# Mutating a nanobody against an RHS repeat protein

The target was an RHS repeat protein from Pseudomonadota, possibly a single domain of it: MDDKYSYDDYYLSYSGARLPLNMVNRLTAEDIHNRNTFFGVNRDEDGRIVLIHKRVYGAIELSHSYSYDAAGRLAGAEIIGADEDGRRLEFGSDGSIISDEEFEPDG

The starting nanobody, numbered sequentially along its chain: QVQLQESGGGLVQAGGSLRLSCAASGSITRIDELTWYRQAPGKQREWVATMNYGPRINYASSVEGRFTLSRDNAKNTVYLQMNSLKPEDTAVYYCNLETFRSSYWGQGTQVTVSS

Predicted complex (target, then binder):
């Protein structure tokens, strides 16, 4: 029973508006075989989220990637939501947003 | 747009090795997920291996332990190292790139493993 997706964890949704997204309603890999929509999440060695995809009928409809500084604080995010162009964020060591740029997703 | 070019296929004896490349070019902002598939004559396309932006790499059970994905971000290229090749690995190998709402395919590269 091979599964092409290479995610560490699966979720039904997220809550709130903070970054990284607070993923909720954990799903098993078996659960996703019966769903058209789910979130896939990958983590680094310390368990921090580095990638979130929302999959809708196989397509990536939401994509977040995160980077962290040496102290483990959120340093950067690239986010593409269903309703918006891409956003590239950089964070200062105090958690403030120090850069917020729009970019066009591929195509 | 994005263009994918597979290379590295060829004829090899069983037990041998090949390294396939998938080079991405064009207007690429970010590679979210790259997958190798293969298709043998008369059969359905089969998933082989997937990597995405995170560190996780997932392999089909038929190739795990023998095939290794890696990437060279400076060259926008993903490699599939194929060791201990078997005749049943004979197929056209395709790379697939998933980005936000878009999916791109290469033209394929033939791998033939003789006994």
């Amino acid at each position: 029973m091979d599964d092409k997706y290479s995610y560490d964890d699966y979720y039904l949704s997220y809550s709130g508006a903070r970054l990284p997204l607070n993923m909720v309603n954990r799903l098993t890999a078996e659960d996703i075989h019966n769903r058209n929509t789910f979130f896939g999440v990958n983590r680094d060695e310390d368990g921090r989220i580095v990638l979130i995809h929302k999959r809708v009928y196989g397509a990536i409809e939401l994509s977040h990637s995160y980077s962290y500084d040496a102290a483990g604080r959120l340093a950067g995010a690239e986010i593409i939501g269903a309703d918006e162009d891409g956003r590239r964020l950089e964070f200062g060591s105090d958690g403030s947003i120090i850069s917020d740029e729009e970019f066009e997703p591929d195509g | 747009q994005v263009q994918l070019q597979e290379s590295g296929g060829g004829l090899v004896q069983a037990g041998g090795s090949l390294r396939l490349s998938c080079a991405a070019s064009g207007s690429i902002t970010r590679i979210d997920e790259l997958t190798w598939y293969r298709q043998a004559p008369g059969k359905q396309r089969e998933w082989v291996a997937t990597m995405n932006y995170g560190p996780r790499i997932n392999y089909a059970s038929s190739v795990e332990g023998r095939f290794t994905l890696s990437r060279d971000n400076a060259k926008n290229t993903v490699y599939l190292q194929m060791n201990s090749l078997k005749p049943e690995d004979t197929a056209v190998y395709y790379c697939n790139l998933e980005t936000f709402r878009s999916s791109y395919w290469g033209q394929g590269t033939q791998v033939t493993v003789s006994s």

All structures and outcomes here were computed, and none was measured in a laboratory.

## Serine in place of Thr29

Incorporating serine in place of the binder's Thr29 was predicted to leave affinity about the same. In CDR1, threonine had rested against the target's Phe103, whereas serine only grazed Glu104, Pro105 and Asp106. That packing seemed dispensable, and the starting design stayed.

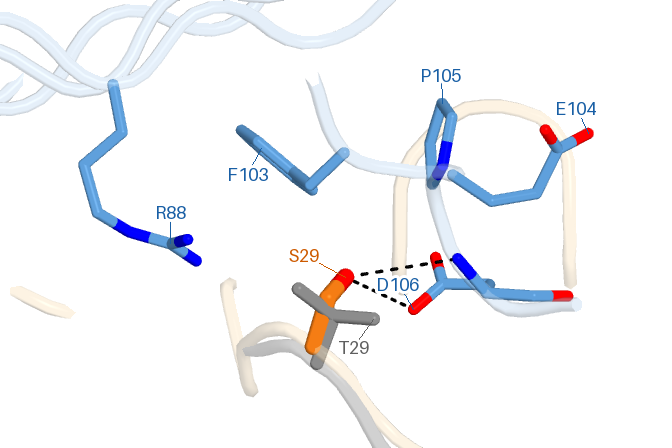
Thr29 (gray) and its serine replacement (orange), with target residues including Phe103 and Asp106 in blue. Each close-up shows one of several predicted models, with close polar atoms joined by dashes; the text goes by what most predictions agree on, which may be fewer bonds.

## Asparagine in place of Asp32

The mutant with asparagine in place of Asp32 looked like a step backward in the prediction. This CDR1 aspartate had hydrogen-bonded to the target's His53 and Ser63 and packed against that histidine. Asparagine keeps the shape without the charge, but the mutant could not be placed reliably, leaving the cause open.

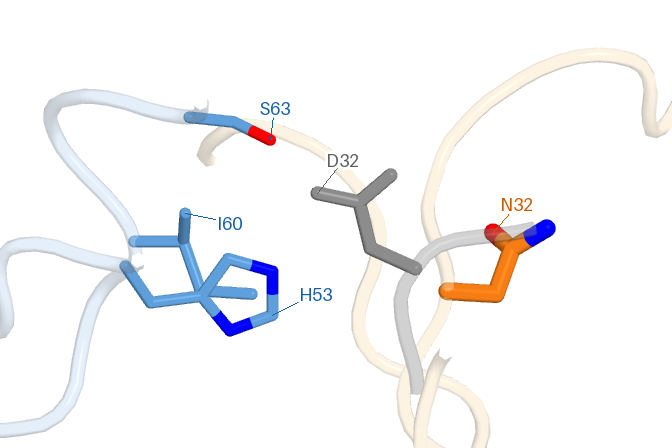
Asparagine in place of Asp32, with the target's His53, Ile60 and Ser63.

## Glutamate in place of Thr99

With glutamate in place of Thr99, the predicted interface became weaker, and its geometry was uncertain. The CDR3 threonine had lain against the target's Asp106, so repulsion between neighboring carboxylates was a plausible cause.

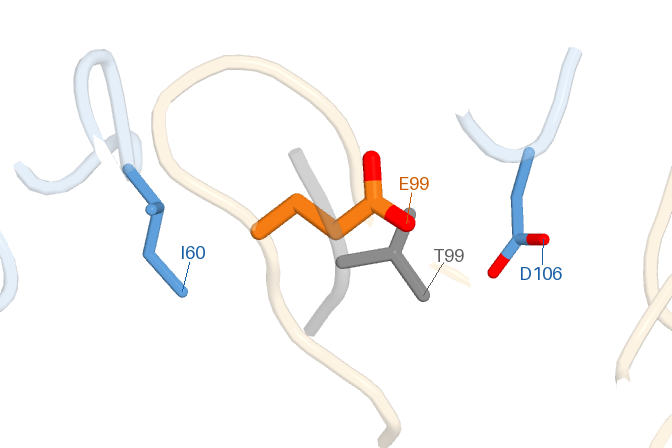
Glutamate in place of Thr99, laid onto the earlier pose, with the target's Ile60 and Asp106.

## Histidine in place of Arg101

Histidine in place of Arg101 made little difference to predicted affinity and was not kept. From CDR3, arginine had formed a salt bridge with the target's Glu61, a backbone-to-backbone hydrogen bond with Ile60 and contacts with Ala82. Histidine made just a hydrogen bond to Glu61. New packing by the binder's Thr29 and Arg30 may have offset the losses.

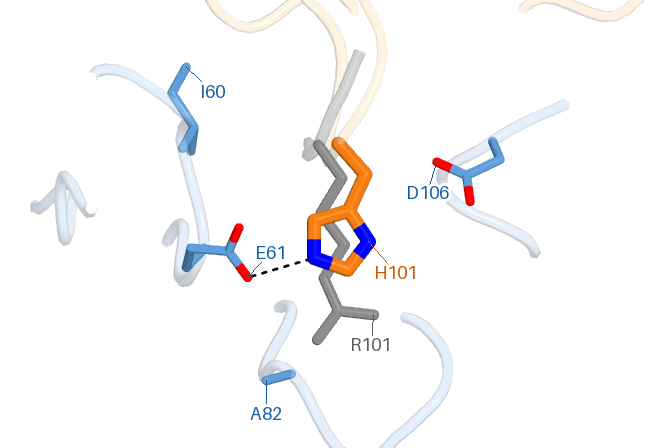
Histidine in place of Arg101, with the target's Ile60, Glu61 and Ala82.

## Aspartate in place of Asn52

Aspartate in place of Asn52 came out as a setback for modelled binding, with no dependable pose. In CDR2, asparagine had hydrogen-bonded to the target's Ser6 and Asn42 and packed on Leu51. Aspartate cannot donate hydrogen bonds as the amide does, which may have disrupted that network.

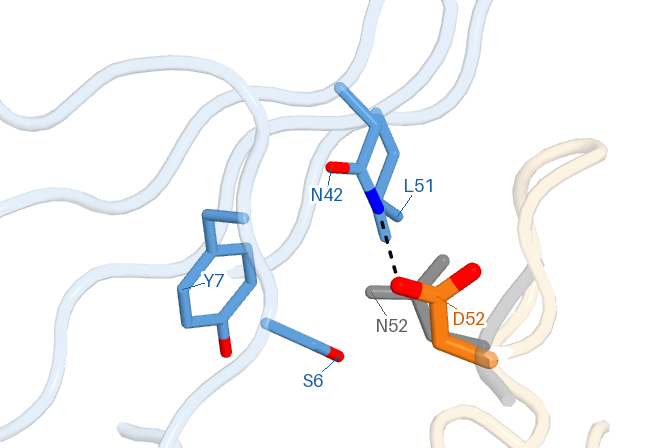
Aspartate in place of Asn52, with the target's Ser6, Asn42 and Leu51.

## Threonine in place of Asp32

With threonine in place of Asp32, the interface was expected to weaken. The mutant had no convincing placement on the target. Threonine branches close to the backbone and might not have reproduced aspartate's fit against the target's His53 and Ser63.

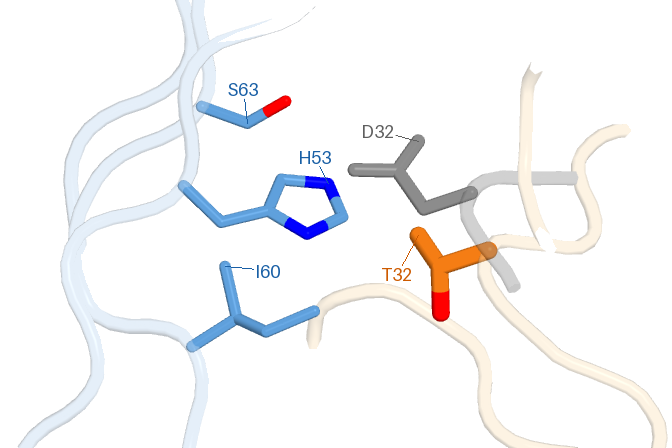
Threonine in place of Asp32, with the target's His53, Ile60 and Ser63.

## Serine in place of Asn52

Incorporating serine in place of Asn52 reduced predicted affinity and left the pose unresolved. Serine can donate a hydrogen bond, but was probably too short to link the target's Ser6 and Asn42. Together with the aspartate result, this suggested that both the reach and the chemistry of the amide mattered.

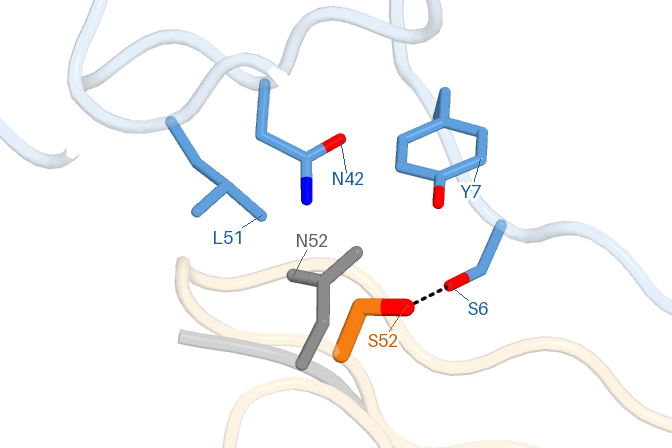
Serine in place of Asn52, with the target's Ser6, Asn42 and Leu51.

## Tyrosine in place of Arg101

The mutant with tyrosine in place of Arg101 looked worse in the model, which found no trustworthy pose. Lost charge alone seemed an unlikely explanation, since the mostly neutral histidine had been tolerated. The larger ring may have fitted poorly beside the target's Glu61.

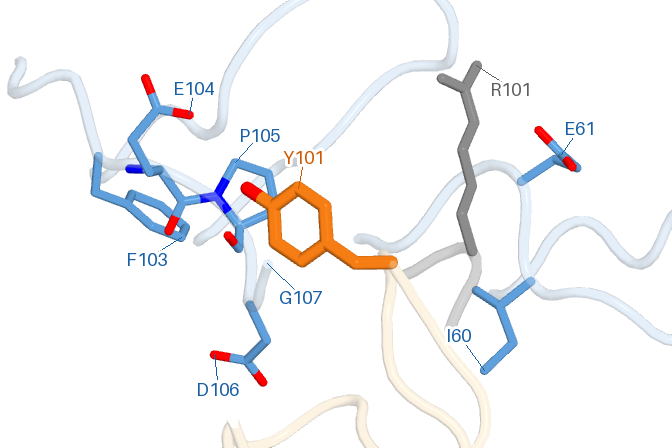
Tyrosine in place of Arg101, laid onto the earlier pose, with target residues including Ile60 and Glu61.

## Tyrosine in place of Arg30

With tyrosine in place of Arg30, the computed interface weakened and could not be defined with any certainty. This CDR1 arginine had made a salt bridge with the target's Glu78 and hydrogen bonds to Ser63 and Ser65. A rigid, neutral ring was presumably a poor substitute for that long, charged side chain.

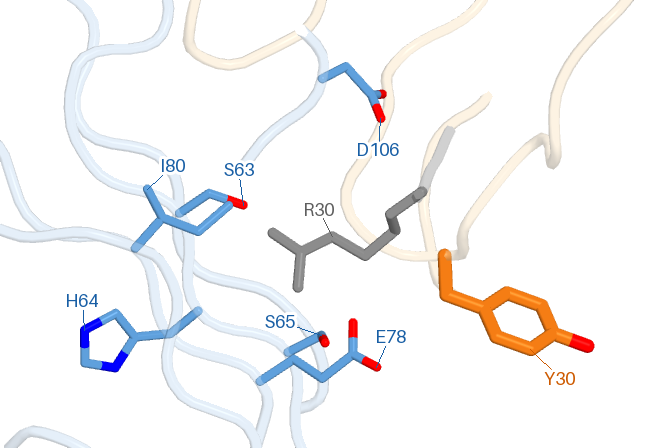
Tyrosine in place of Arg30, laid onto the earlier pose, with the target's Ser63, Ser65 and Glu78.

## Leucine in place of Met51

Leucine in place of Met51 was predicted to lower affinity, and no reliable complex emerged. The CDR2 methionine had scarcely reached the target's Ser6, so its contacts did not explain the result. The starting design remained the best design so far.

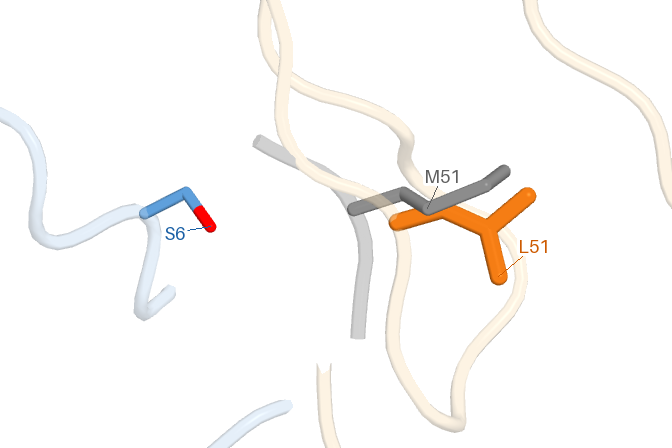
Leucine in place of Met51, with the target's Ser6.

## Lysine in place of Asn58

The mutant with lysine in place of Asn58 looked like a large improvement in predicted binding and became the best design so far. Locally, little changed: both CDR2 side chains hydrogen-bonded to the backbone of the target's Asp3 and Tyr5 and packed on Ser6.

Elsewhere, the target's Lys4 exchanged a hydrogen bond with the binder's Tyr37 for salt bridges with its Glu33 and Glu98, and the binder's Asp32 packed on the target's Ile60. Added positive charge may also have suited this acidic stretch of the target, although the new lysine formed no salt bridge itself.

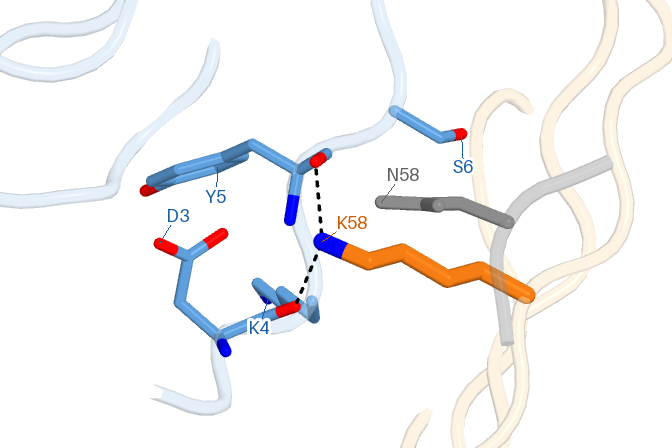
Lysine in place of Asn58, with the target's Asp3, Lys4, Tyr5 and Ser6.

## Glutamine in place of Tyr53

With glutamine in place of Tyr53, the predicted interface became stronger, and the mutation was carried forward alongside Lys58. The CDR2 tyrosine had packed on the target's Leu51 and Ser65. Glutamine kept the Leu51 contact and added a hydrogen bond to the target's His53, suggesting that a flexible amide suited this partly polar surface. The gain came even though the binder's Arg30 let go of Ser63 and Ser65.

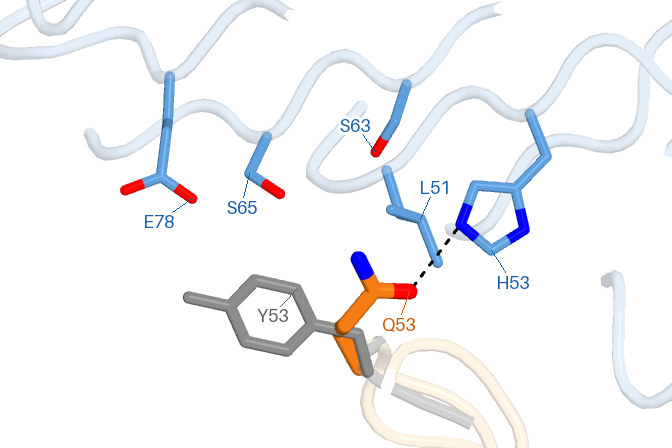
Glutamine in place of Tyr53, with the target's Leu51, His53, Ser63 and Ser65.

## Serine in place of Thr29, with Gln53 and Lys58

Incorporating serine in place of Thr29 into the best design so far left predicted affinity essentially unchanged, and threonine stayed. It had been packing on the target's Gly107, while serine only brushed the tail from Glu104 to Gly107. Again, the methyl group seemed to contribute little.

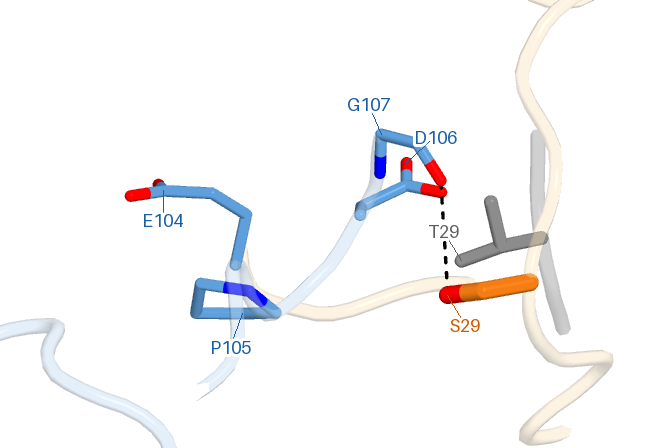
Serine in place of Thr29, with the target's Glu104 through Gly107.

## Lysine in place of Thr99

Lysine in place of Thr99 looked like a step backward for modelled binding. Threonine had by now been hydrogen-bonding to the target's Asp106. Lysine instead paired with Glu78, close to the like-charged Arg88, and the pose shifted. The binder's Glu33 lost its salt bridge to the target's Arg55, so the new pairing apparently came at the expense of the wider fit.

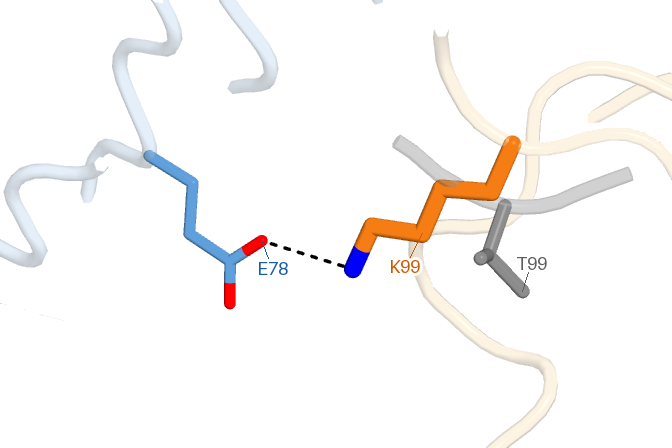
Lysine in place of Thr99, with the old binder laid onto the new pose and the target's Glu78 drawn.

## Threonine in place of Arg30

With threonine in place of Arg30, the predicted interface became much weaker. Arginine's salt bridge to the target's Glu78 disappeared, and threonine made only glancing contact with Ser65 and Glu78. The binder's Gln53 also lost its bond to the target's His53. As with tyrosine, the result pointed to a need for length and positive charge here.

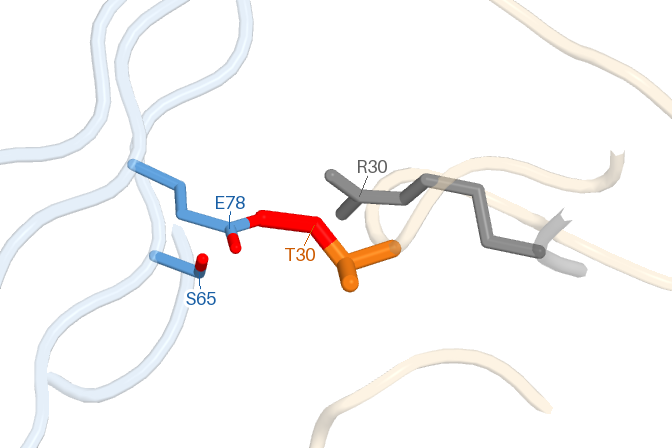
Threonine in place of Arg30, with the old binder laid onto the new pose and the target's Ser65 and Glu78 drawn.

## Asparagine in place of Thr99

Asparagine in place of Thr99 was predicted to have little effect on affinity and was not adopted. It gave up the hydrogen bond to the target's Asp106 and only skimmed Ile60. That bond therefore seemed optional, and glutamate and lysine had more likely suffered from their length or charge.

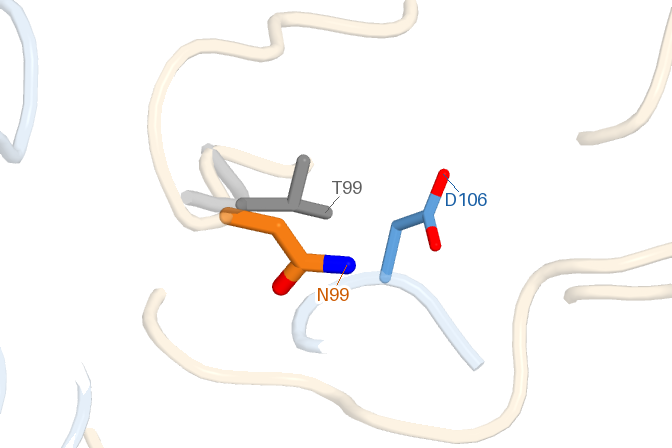
Asparagine in place of Thr99, with the target's Asp106.

## Leucine in place of Asp32

The mutant with leucine in place of Asp32 looked like an improvement in the prediction and became the best design so far. By this stage, aspartate was packing on the target's Ile60 without its original hydrogen bonds. Leucine packed there too, plausibly a better partner for a hydrocarbon side chain, and the binder's Gln53 gained a hydrogen bond to the target's Ser63. Asparagine and threonine were more polar replacements, but had also been tested while the original bonds were present, so the comparison was imperfect.

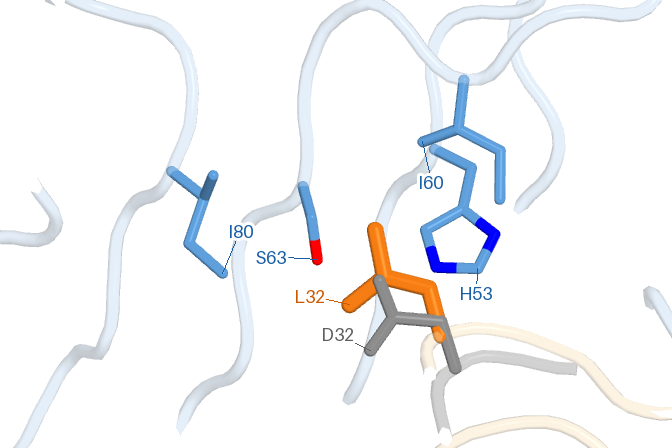
Leucine in place of Asp32, with the target's His53, Ile60, Ser63 and Ile80.

## Tryptophan in place of Glu33

With tryptophan in place of Glu33, the modelled interface became weaker. The CDR1 glutamate had formed a salt bridge with the target's Arg55. Tryptophan packed broadly on Ser6, Tyr7, Leu51, His53 and Arg55, but the binder's framework Trp47 lost contact with the target's Asp2 and Lys4. The extra packing apparently could not repay the lost charge pair and the disturbance nearby.

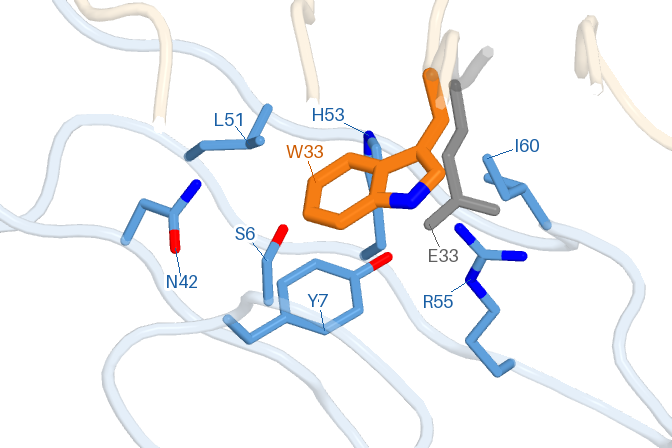
Tryptophan in place of Glu33, with target residues including Ser6, Leu51, His53 and Arg55.

## What the predictions favored for this target

The best design overall carried leucine in place of Asp32, glutamine in place of Tyr53 and lysine in place of Asn58. It had a confidently modelled interface and was predicted to bind far better than the start: QVQLQESGGGLVQAGGSLRLSCAASGSITRILELTWYRQAPGKQREWVATMNQGPRIKYASSVEGRFTLSRDNAKNTVYLQMNSLKPEDTAVYYCNLETFRSSYWGQGTQVTVSS

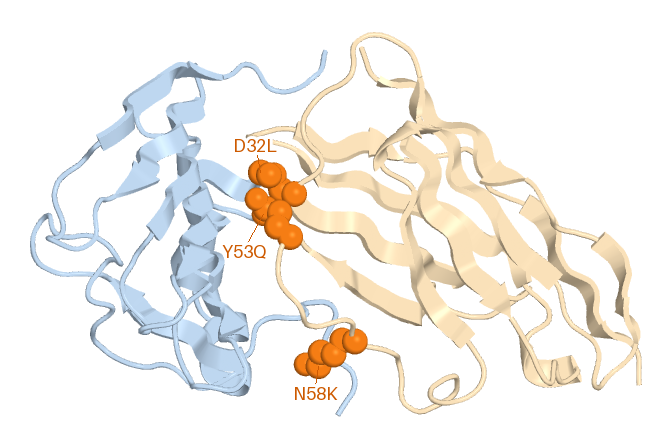
The final complex, with the target pale blue, the binder pale orange and the mutated side chains as orange spheres.

The predictions favored complementary charges, with the binder's Arg30 facing the target's Glu78 and its Glu33 facing Arg55. They preferred lysine at binder position 58, beside the target's acidic N-terminal stretch, and, in the later background, leucine at 32 against Ile60. Amides suited positions 52 and 53, with asparagine linking the target's Ser6 and Asn42, and glutamine reaching His53, Ser63 and Ser65.

The binder's Trp47, Arg56 and Phe100 also supported the modelled interface but were never varied. Position 29 tolerated serine, 99 tolerated asparagine, and 101 tolerated histidine beside the target's Glu61. The predictions argued against long charged residues at 99, bulky aromatics at 30, 33 or 101, shortening Arg30 or Asn52, and placing aspartate at 52 or leucine at 51.